Q: A phenylalanine on one of the target's helices lies amid side chains from both helices of a 67-residue minibinder. The target is a VapC45 PIN like domain-containing protein from Enterobacterales.

Target sequence: MSLDTADFPLVWMRRNGRDTQAELAEFSALLARAEPFVLMTDRSVGDEGEEHDRDARTQVALWKRDNRAALKRWAKGMIMLEPDDAKRVAAEAFAEYGAKFWGYPILVAADEAAGRMLALTLLSK

Starting binder: SDEDEISFEELEEKHEEVKPRVAEKTRKDLREAFGGDESEEVKEIIEKGAKDSVKALEEFFYRLLSI

In silico complex, binder last:
């Protein structure tokens, strides 16, 4: 996974690998910028279910503990793009708990234009 | 501001709790769309829709964890 900052403060998550420590290091570097941002994702990664294995879960949990203050301060939210109406309803039903896990709002939008509008709202807070 | 932060284990528990709710909501919505038709063909369509909605929820679970 790489974080594409070309459109900062909108940061696009581009999936390209499975190295959890490298992914967390990129996220740490993003937080170190000390500027508010919103994460954008436009793809399901369901085919990559092994990302939640026990070792990866432990790495994420320890990283989260160490970065909790920075996450709360700089990560204003995540926008998940899902054009399929039924899939979007399913995502919305779970997003509340994802937000409690990460500590920032997680919103679902039908398309990029709607997603950008939601992201701007999150950044204005 | 104070939030009810949850652990990875709690997130997994909530994911499992939400699955049957999404499946049943999908069944309900499809039953209404088909006007209460109880033919075996419509029943199969409804069950496939419910399974697909749970599969979509599984995909979102992994997408939330992809950082």
């Amino acid at each position: 996974m790489s974080l594409d900052t070309a459109d900062f403060p909108l940061v696009w998550m581009r999936r390209n690998g499975r190295d959890t420590q490298a992914e967390l290091a990129e996220f740490s570097a993003l937080l170190a910028r000390a500027e508010p941002f919103v994460l954008m994702t436009d793809r399901s990664v369901g085919d990559e279910g092994e990302e939640h294995d026990r070792d990866a879960r432990t790495q994420v949990a320890l990283w989260k503990r160490d970065n909790r203050a920075a996450l709360k301060r700089w990560a204003k939210g995540m926008i998940m793009l899902e054009p399929d109406d039924a899939k979007r309803v399913a995502a919305e039903a779970f997003a509340e708990y994802g937000a409690k896990f990460w500590g920032y709002p997680i919103l679902v939008a039908a398309d990029e234009a709607a997603g950008r509008m939601l992201a701007l709202t999150l950044l204005s807070k | 501001s104070d939030e009810d932060e949850i652990s990875f284990e709690e997130l997994e528990e909530k994911h499992e709790e939400v699955k049957p709710r999404v499946a049943e909501k999908t069944r309900k919505d499809l039953r209404e769309a088909f006007g209460g038709d109880e033919s075996e063909e419509v029943k199969e369509i409804i069950e496939k829709g419910a399974k697909d909605s749970v599969k979509a929820l599984e995909e979102f679970f992994y997408r939330l964890l992809s950082i």

How do they meet?

A: That phenylalanine is target F94, which forms an aromatic patch with Y97 and F101. The binder's helices cover it, and its end loops reach to either side. Every structure and binding effect here is computed, and none is measured.

Q: What does F to L at position 8 do? In the binder's first helix, F8 touches target H52, R57 and F101.

A: The modelled interaction gets stronger, and this variant becomes the running best. L8 rests against target R57 and A61, while binder F60 shifts its contacts toward target F94 and A95. The smaller side chain may let the helices settle better.

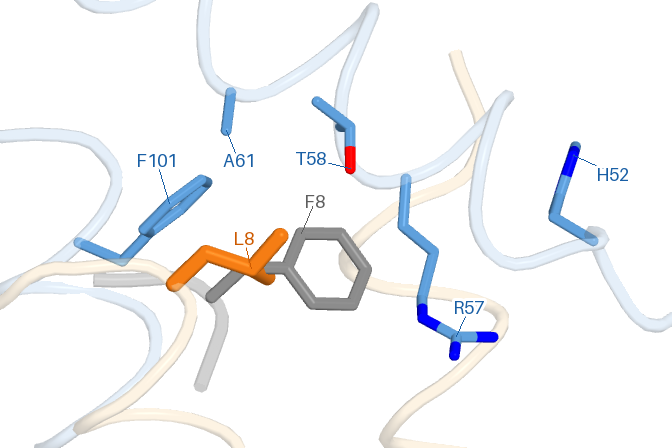
F to L at position 8, with the old side chain gray, the new one orange, and target residues including R57, A61 and F101 blue. Throughout, dashed lines are the polar contacts of just the one model drawn; a bond that most other predictions lack is treated as absent in the text.

Q: And L to W at position 8, replacing that leucine against target R57 and A61?

A: The modelled interaction becomes much weaker. W8 reaches target R57, V60 and F101, but binder F60 loses target F94 and A95. Bulk here probably disturbs the neighbouring packing, and leucine stays.

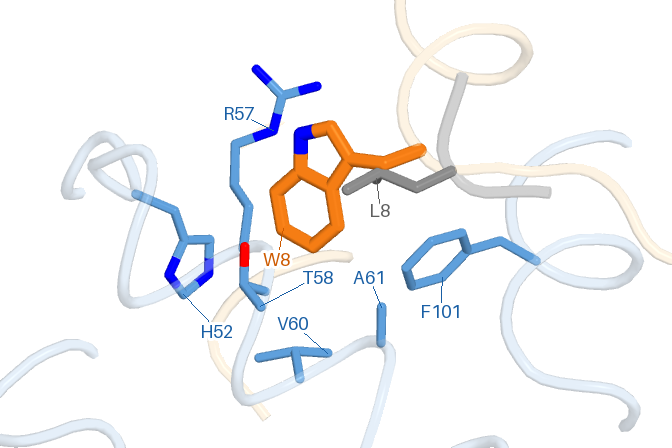
L to W at position 8, beside target R57, V60, A61 and F101.

Q: In the second helix, binder F61 lies against target R57 and F94. What about F to D at position 61?

A: That weakens the modelled interaction. D61 touches target H52 instead, the binder shifts, and its L11 and H15 lose target F94. The ring likely helps seat both helices.

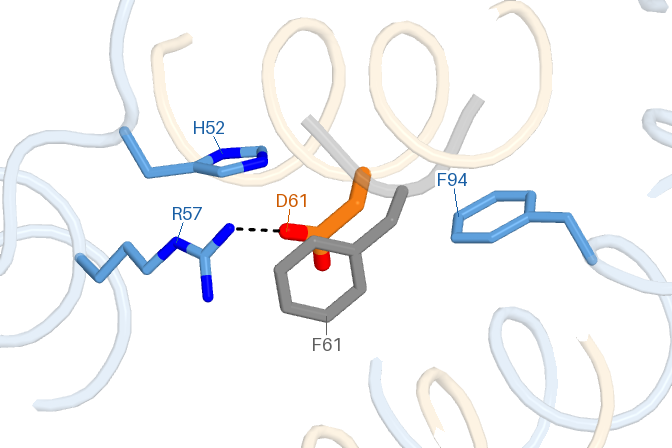
F to D at position 61, with target H52, R57 and F94.

Q: Suppose L to F at position 11 comes with Y to N at position 62. Binder L11 sits among target F94, Y97 and F101, while binder Y62 grazes target H52 and R57.

A: Together they give a weaker modelled interaction. F11 adds target G98, N62 skims target E51 and R57, and binder F60 loses target F94 and A95. Crowding is plausible, but this variant alone cannot separate the edits.

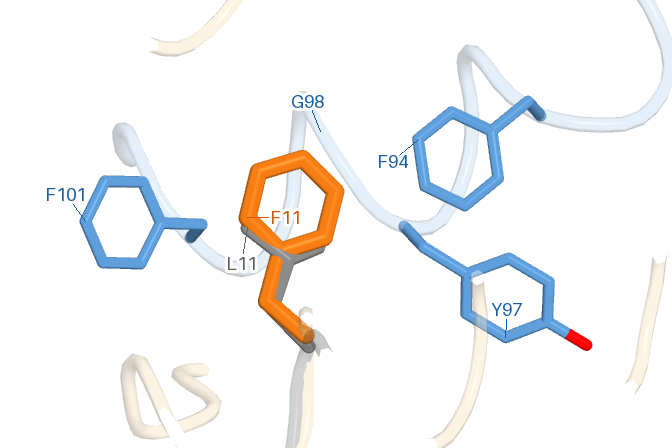
L to F at position 11, among target F94, Y97, G98 and F101.

Q: What about S to Y at position 7, a loop residue that only brushes target F101?

A: The modelled interaction gets weaker. Y7 makes glancing contact with target R68 and F101, and binder I67 loses target E23. These contacts offer no clear explanation.

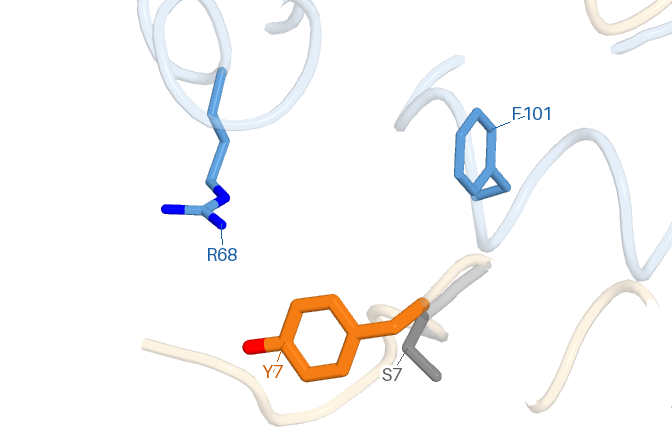
S to Y at position 7, near target R68 and F101.

Q: How does Y to N at position 62 fare alone, given the tyrosine's light contact with target H52 and R57?

A: The modelled interaction is about the same, so the running best stands. N62 hydrogen-bonds to the backbone of target E50 without evident benefit. This points to the edit at position 11 as the likelier cost in the earlier pair.

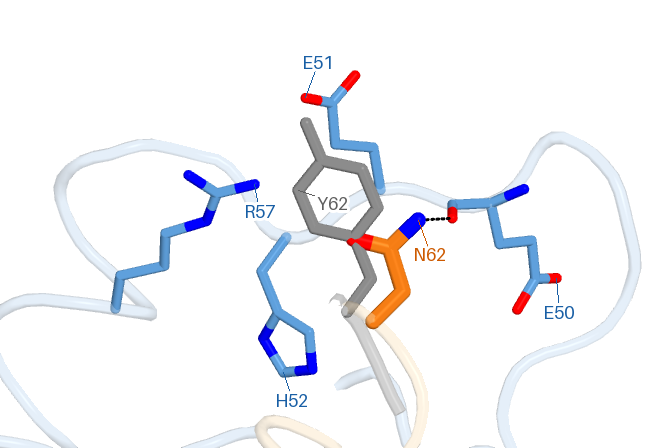
Y to N at position 62, with target E50, E51, H52 and R57.

Q: Binder loop residue I6 touches target Y97, K100 and F101 and shares a backbone hydrogen bond with K100. What follows from I to D at position 6?

A: A much weaker modelled interaction. D6 trades those contacts for a salt bridge to target K64, and binder E5 loses its bridges to target K64 and R68. The loop seems to lose its anchoring in this variant.

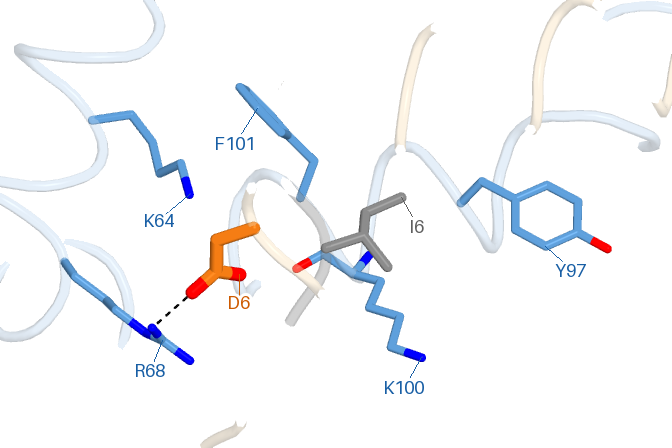
I to D at position 6, with target K64, R68, Y97, K100 and F101.

Q: Take L to I at position 57 with L to I at position 65. In the second helix, the first leucine meets target A90 and F94, the other target R57 and F101.

A: The pair weakens the modelled interaction. Binder I57 keeps only target A90, and I65 only target R57. Branching near the backbone may put the aromatic rings out of reach, though either edit could be responsible.

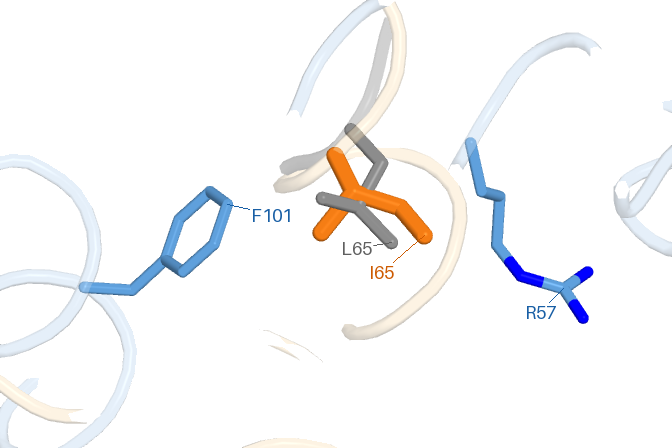
L to I at position 65, beside target R57 and F101.

Q: And L to F at position 65, starting from the same contacts with target R57 and F101?

A: The modelled interaction hardly changes, and leucine stays. F65 keeps both partners and adds target V60, so there appears to be room for a ring but little reward.

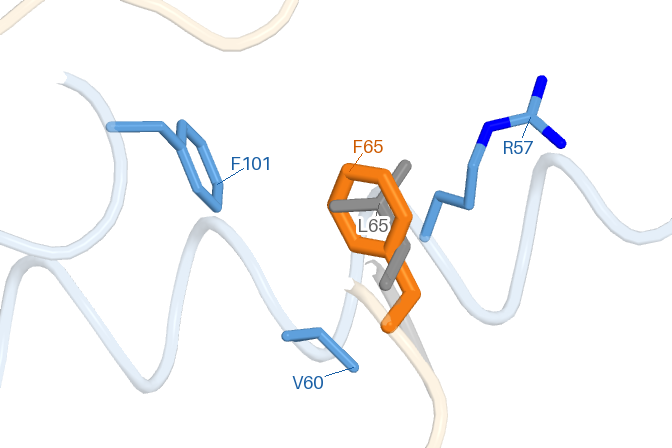
L to F at position 65, with target R57, V60 and F101.

Q: What about L to F at position 57, over target A90 and F94?

A: Here the modelled interaction gets weaker. F57 keeps both partners, but binder V18 loses target Y97 and binder F60 loses target A95. The ring may nudge its neighbours out of place.

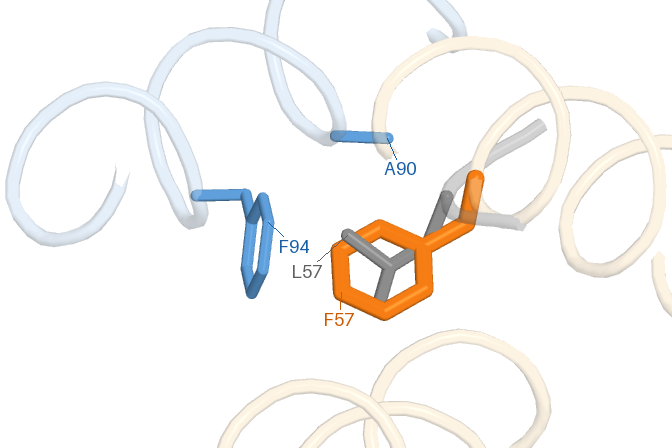
L to F at position 57, beside target A90 and F94.

Q: In the first helix, binder V22 touches target A90. What does V to L at position 22 do?

A: It makes the modelled interaction stronger and joins L8 in the running best. L22 still meets target A90, and binder V18 gains target F94. The longer side chain probably seats this stretch of helix more snugly.

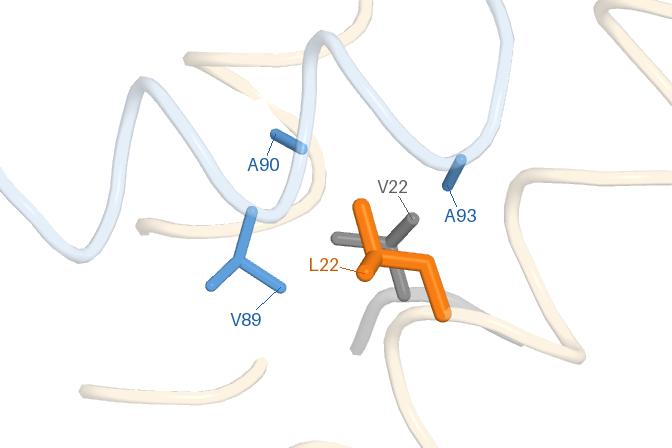
V to L at position 22, near target V89, A90 and A93.

Q: Binder F60, in the second helix, nestles among target M80, A91, F94 and A95. How does F to M at position 60 fare?

A: The modelled interaction weakens. M60 misses target A95 while keeping the others, and binder V18 loses target F94. Flexible methionine likely fills this hydrophobic pocket less completely.

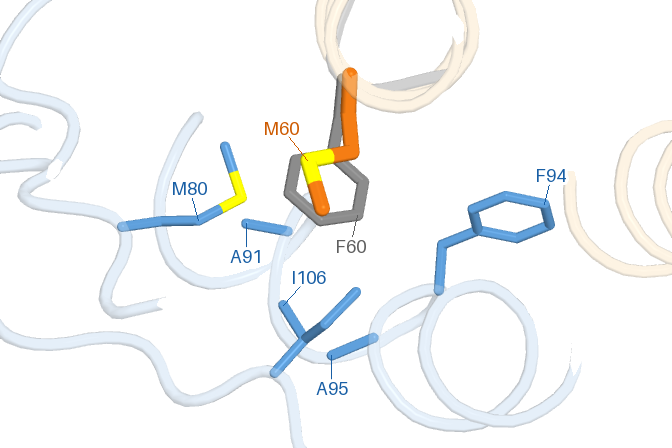
F to M at position 60, among target M80, A91, F94 and A95.

Q: And L to F at position 22, where leucine touches target A90?

A: The modelled interaction holds roughly level, so L22 stays. F22 spreads across target V89, A90 and A93, but size beyond leucine seems to add little.

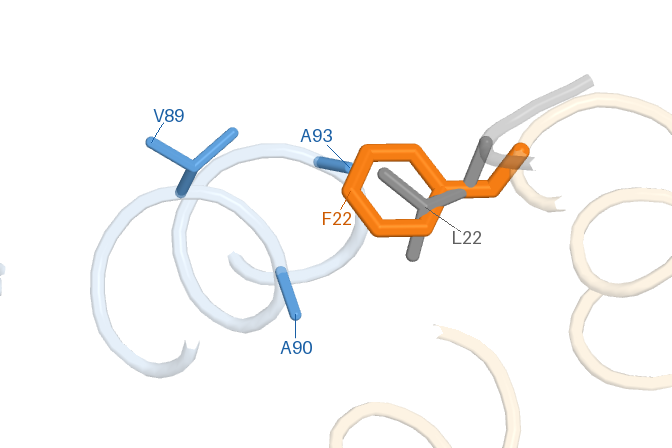
L to F at position 22, with target V89, A90 and A93.

Q: Consider E to W at position 12 with F to S at position 61. Binder E12 forms a salt bridge with target R57, and binder F61 rests on target F94.

A: The modelled interaction is far weaker. W12 finds no lasting partner, S61 still touches target F94, and binder V18 loses it. Both the missing bridge and the missing ring could matter, in unknown shares.

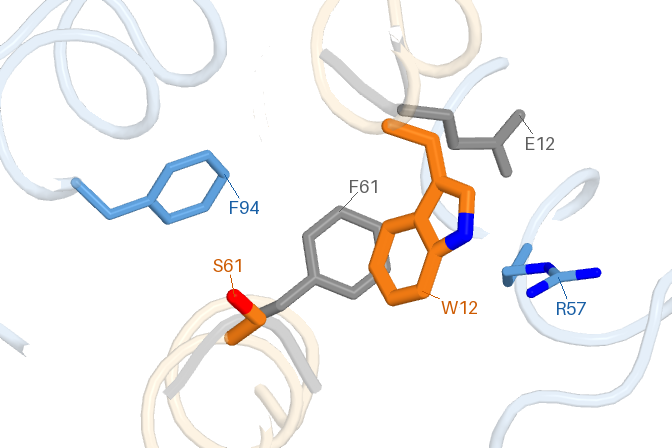
E to W at position 12 and F to S at position 61, with target R57 and F94.

Q: What about E to K at position 58 with Y to R at position 62? Binder E58 has no steady partner, and Y62 now leans on target E51 and R57.

A: The modelled interaction gets stronger, and both edits enter the running best. K58 also lacks a steady partner. R62 touches target V45, hydrogen-bonds to the G46 backbone and forms a salt bridge with D53. Positive charge plausibly suits this acidic stretch of the target, though neither edit can be credited alone.

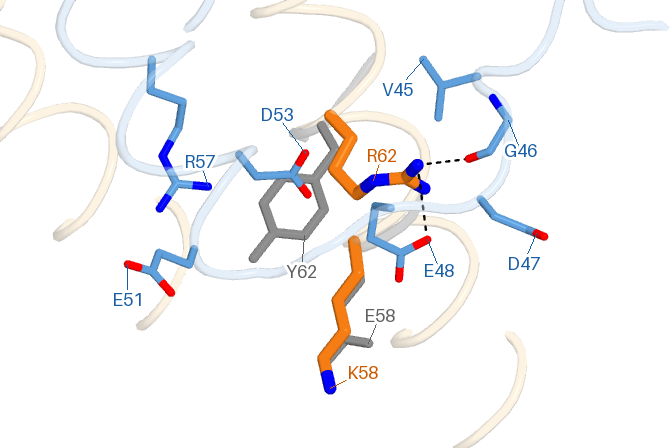
E to K at position 58 and Y to R at position 62, with target V45, G46, E51, D53 and R57.

Q: What happens with F to S at position 60, in the pocket of target M80, A91, F94 and A95?

A: The modelled interaction weakens sharply. S60 only grazes target M80, A90 and A91. A small polar side chain presumably leaves the pocket mostly empty.

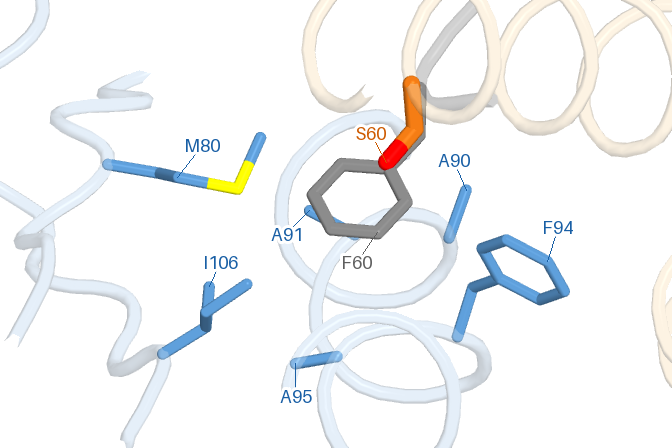
F to S at position 60, among target M80, A90, A91, F94 and A95.

Q: And L to A at position 65, where leucine spans target R57 and F101?

A: That leaves the modelled interaction much weaker. A65 keeps only target R57, and binder L64 loses target G98. Reaching target F101, as leucine and phenylalanine do, appears to matter.

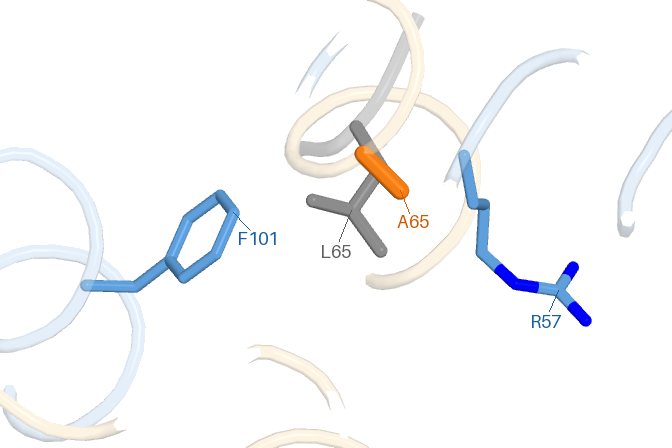
L to A at position 65, beside target R57 and F101.

Q: On this running best, binder I6 still holds target Y97, K100 and F101. What does I to D at position 6 do here?

A: The modelled interaction is essentially unchanged, and I6 stays. D6 bridges to target K64 and R68, makes a backbone hydrogen bond with K64 and touches F101, while binder E5 loses target R68. This fuller set of contacts may compensate in a way the earlier aspartate variant does not.

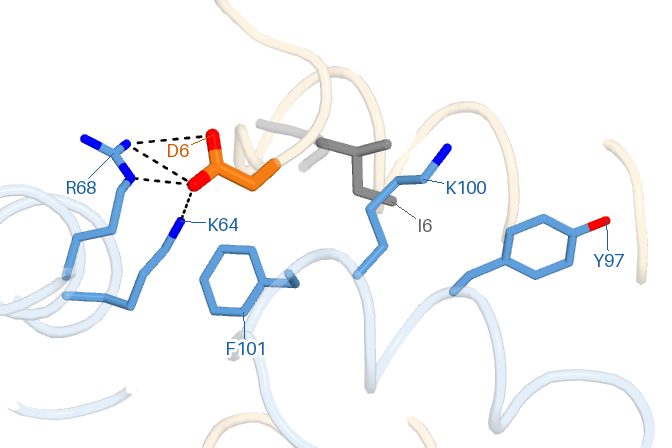
I to D at position 6, near target K64, R68, Y97, K100 and F101.

Q: Which variant ranks best overall?

A: The one with F to L at position 8, V to L at position 22, E to K at position 58 and Y to R at position 62. Its modelled interaction is much stronger than the starting binder's.

Its sequence: SDEDEISLEELEEKHEEVKPRLAEKTRKDLREAFGGDESEEVKEIIEKGAKDSVKALKEFFRRLLSI

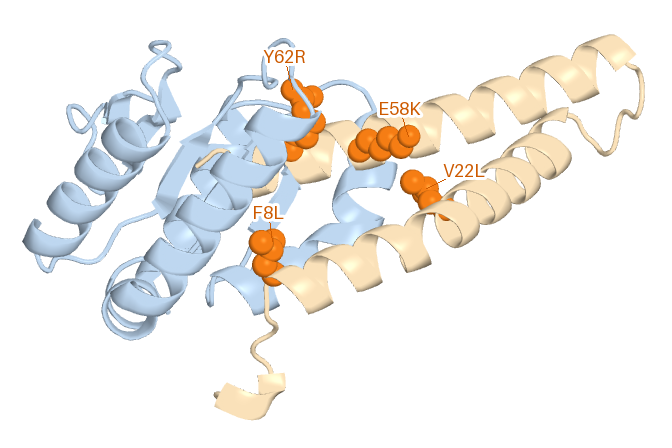
The whole final complex, with the target pale blue, the binder pale orange, and side chains that differ from the start as orange spheres.

Q: What does this target want from a binder?

A: The predictions favor closely fitted hydrophobic side chains around target F94, Y97 and F101. On the binder, that means phenylalanine at 60 and 61, leucine at 8, 11 and 57, and leucine or phenylalanine at 22 and 65. At the rim, they favor binder K58 and R62 as a pair, and probably E12 opposite target R57. Isoleucine is the safer choice at binder position 6, where aspartate's effect depends on the rest of the design. They disfavor aromatic bulk at binder positions 7, 8, 57 and probably 11, and shorter side chains that give up packing at 60, 61 or 65.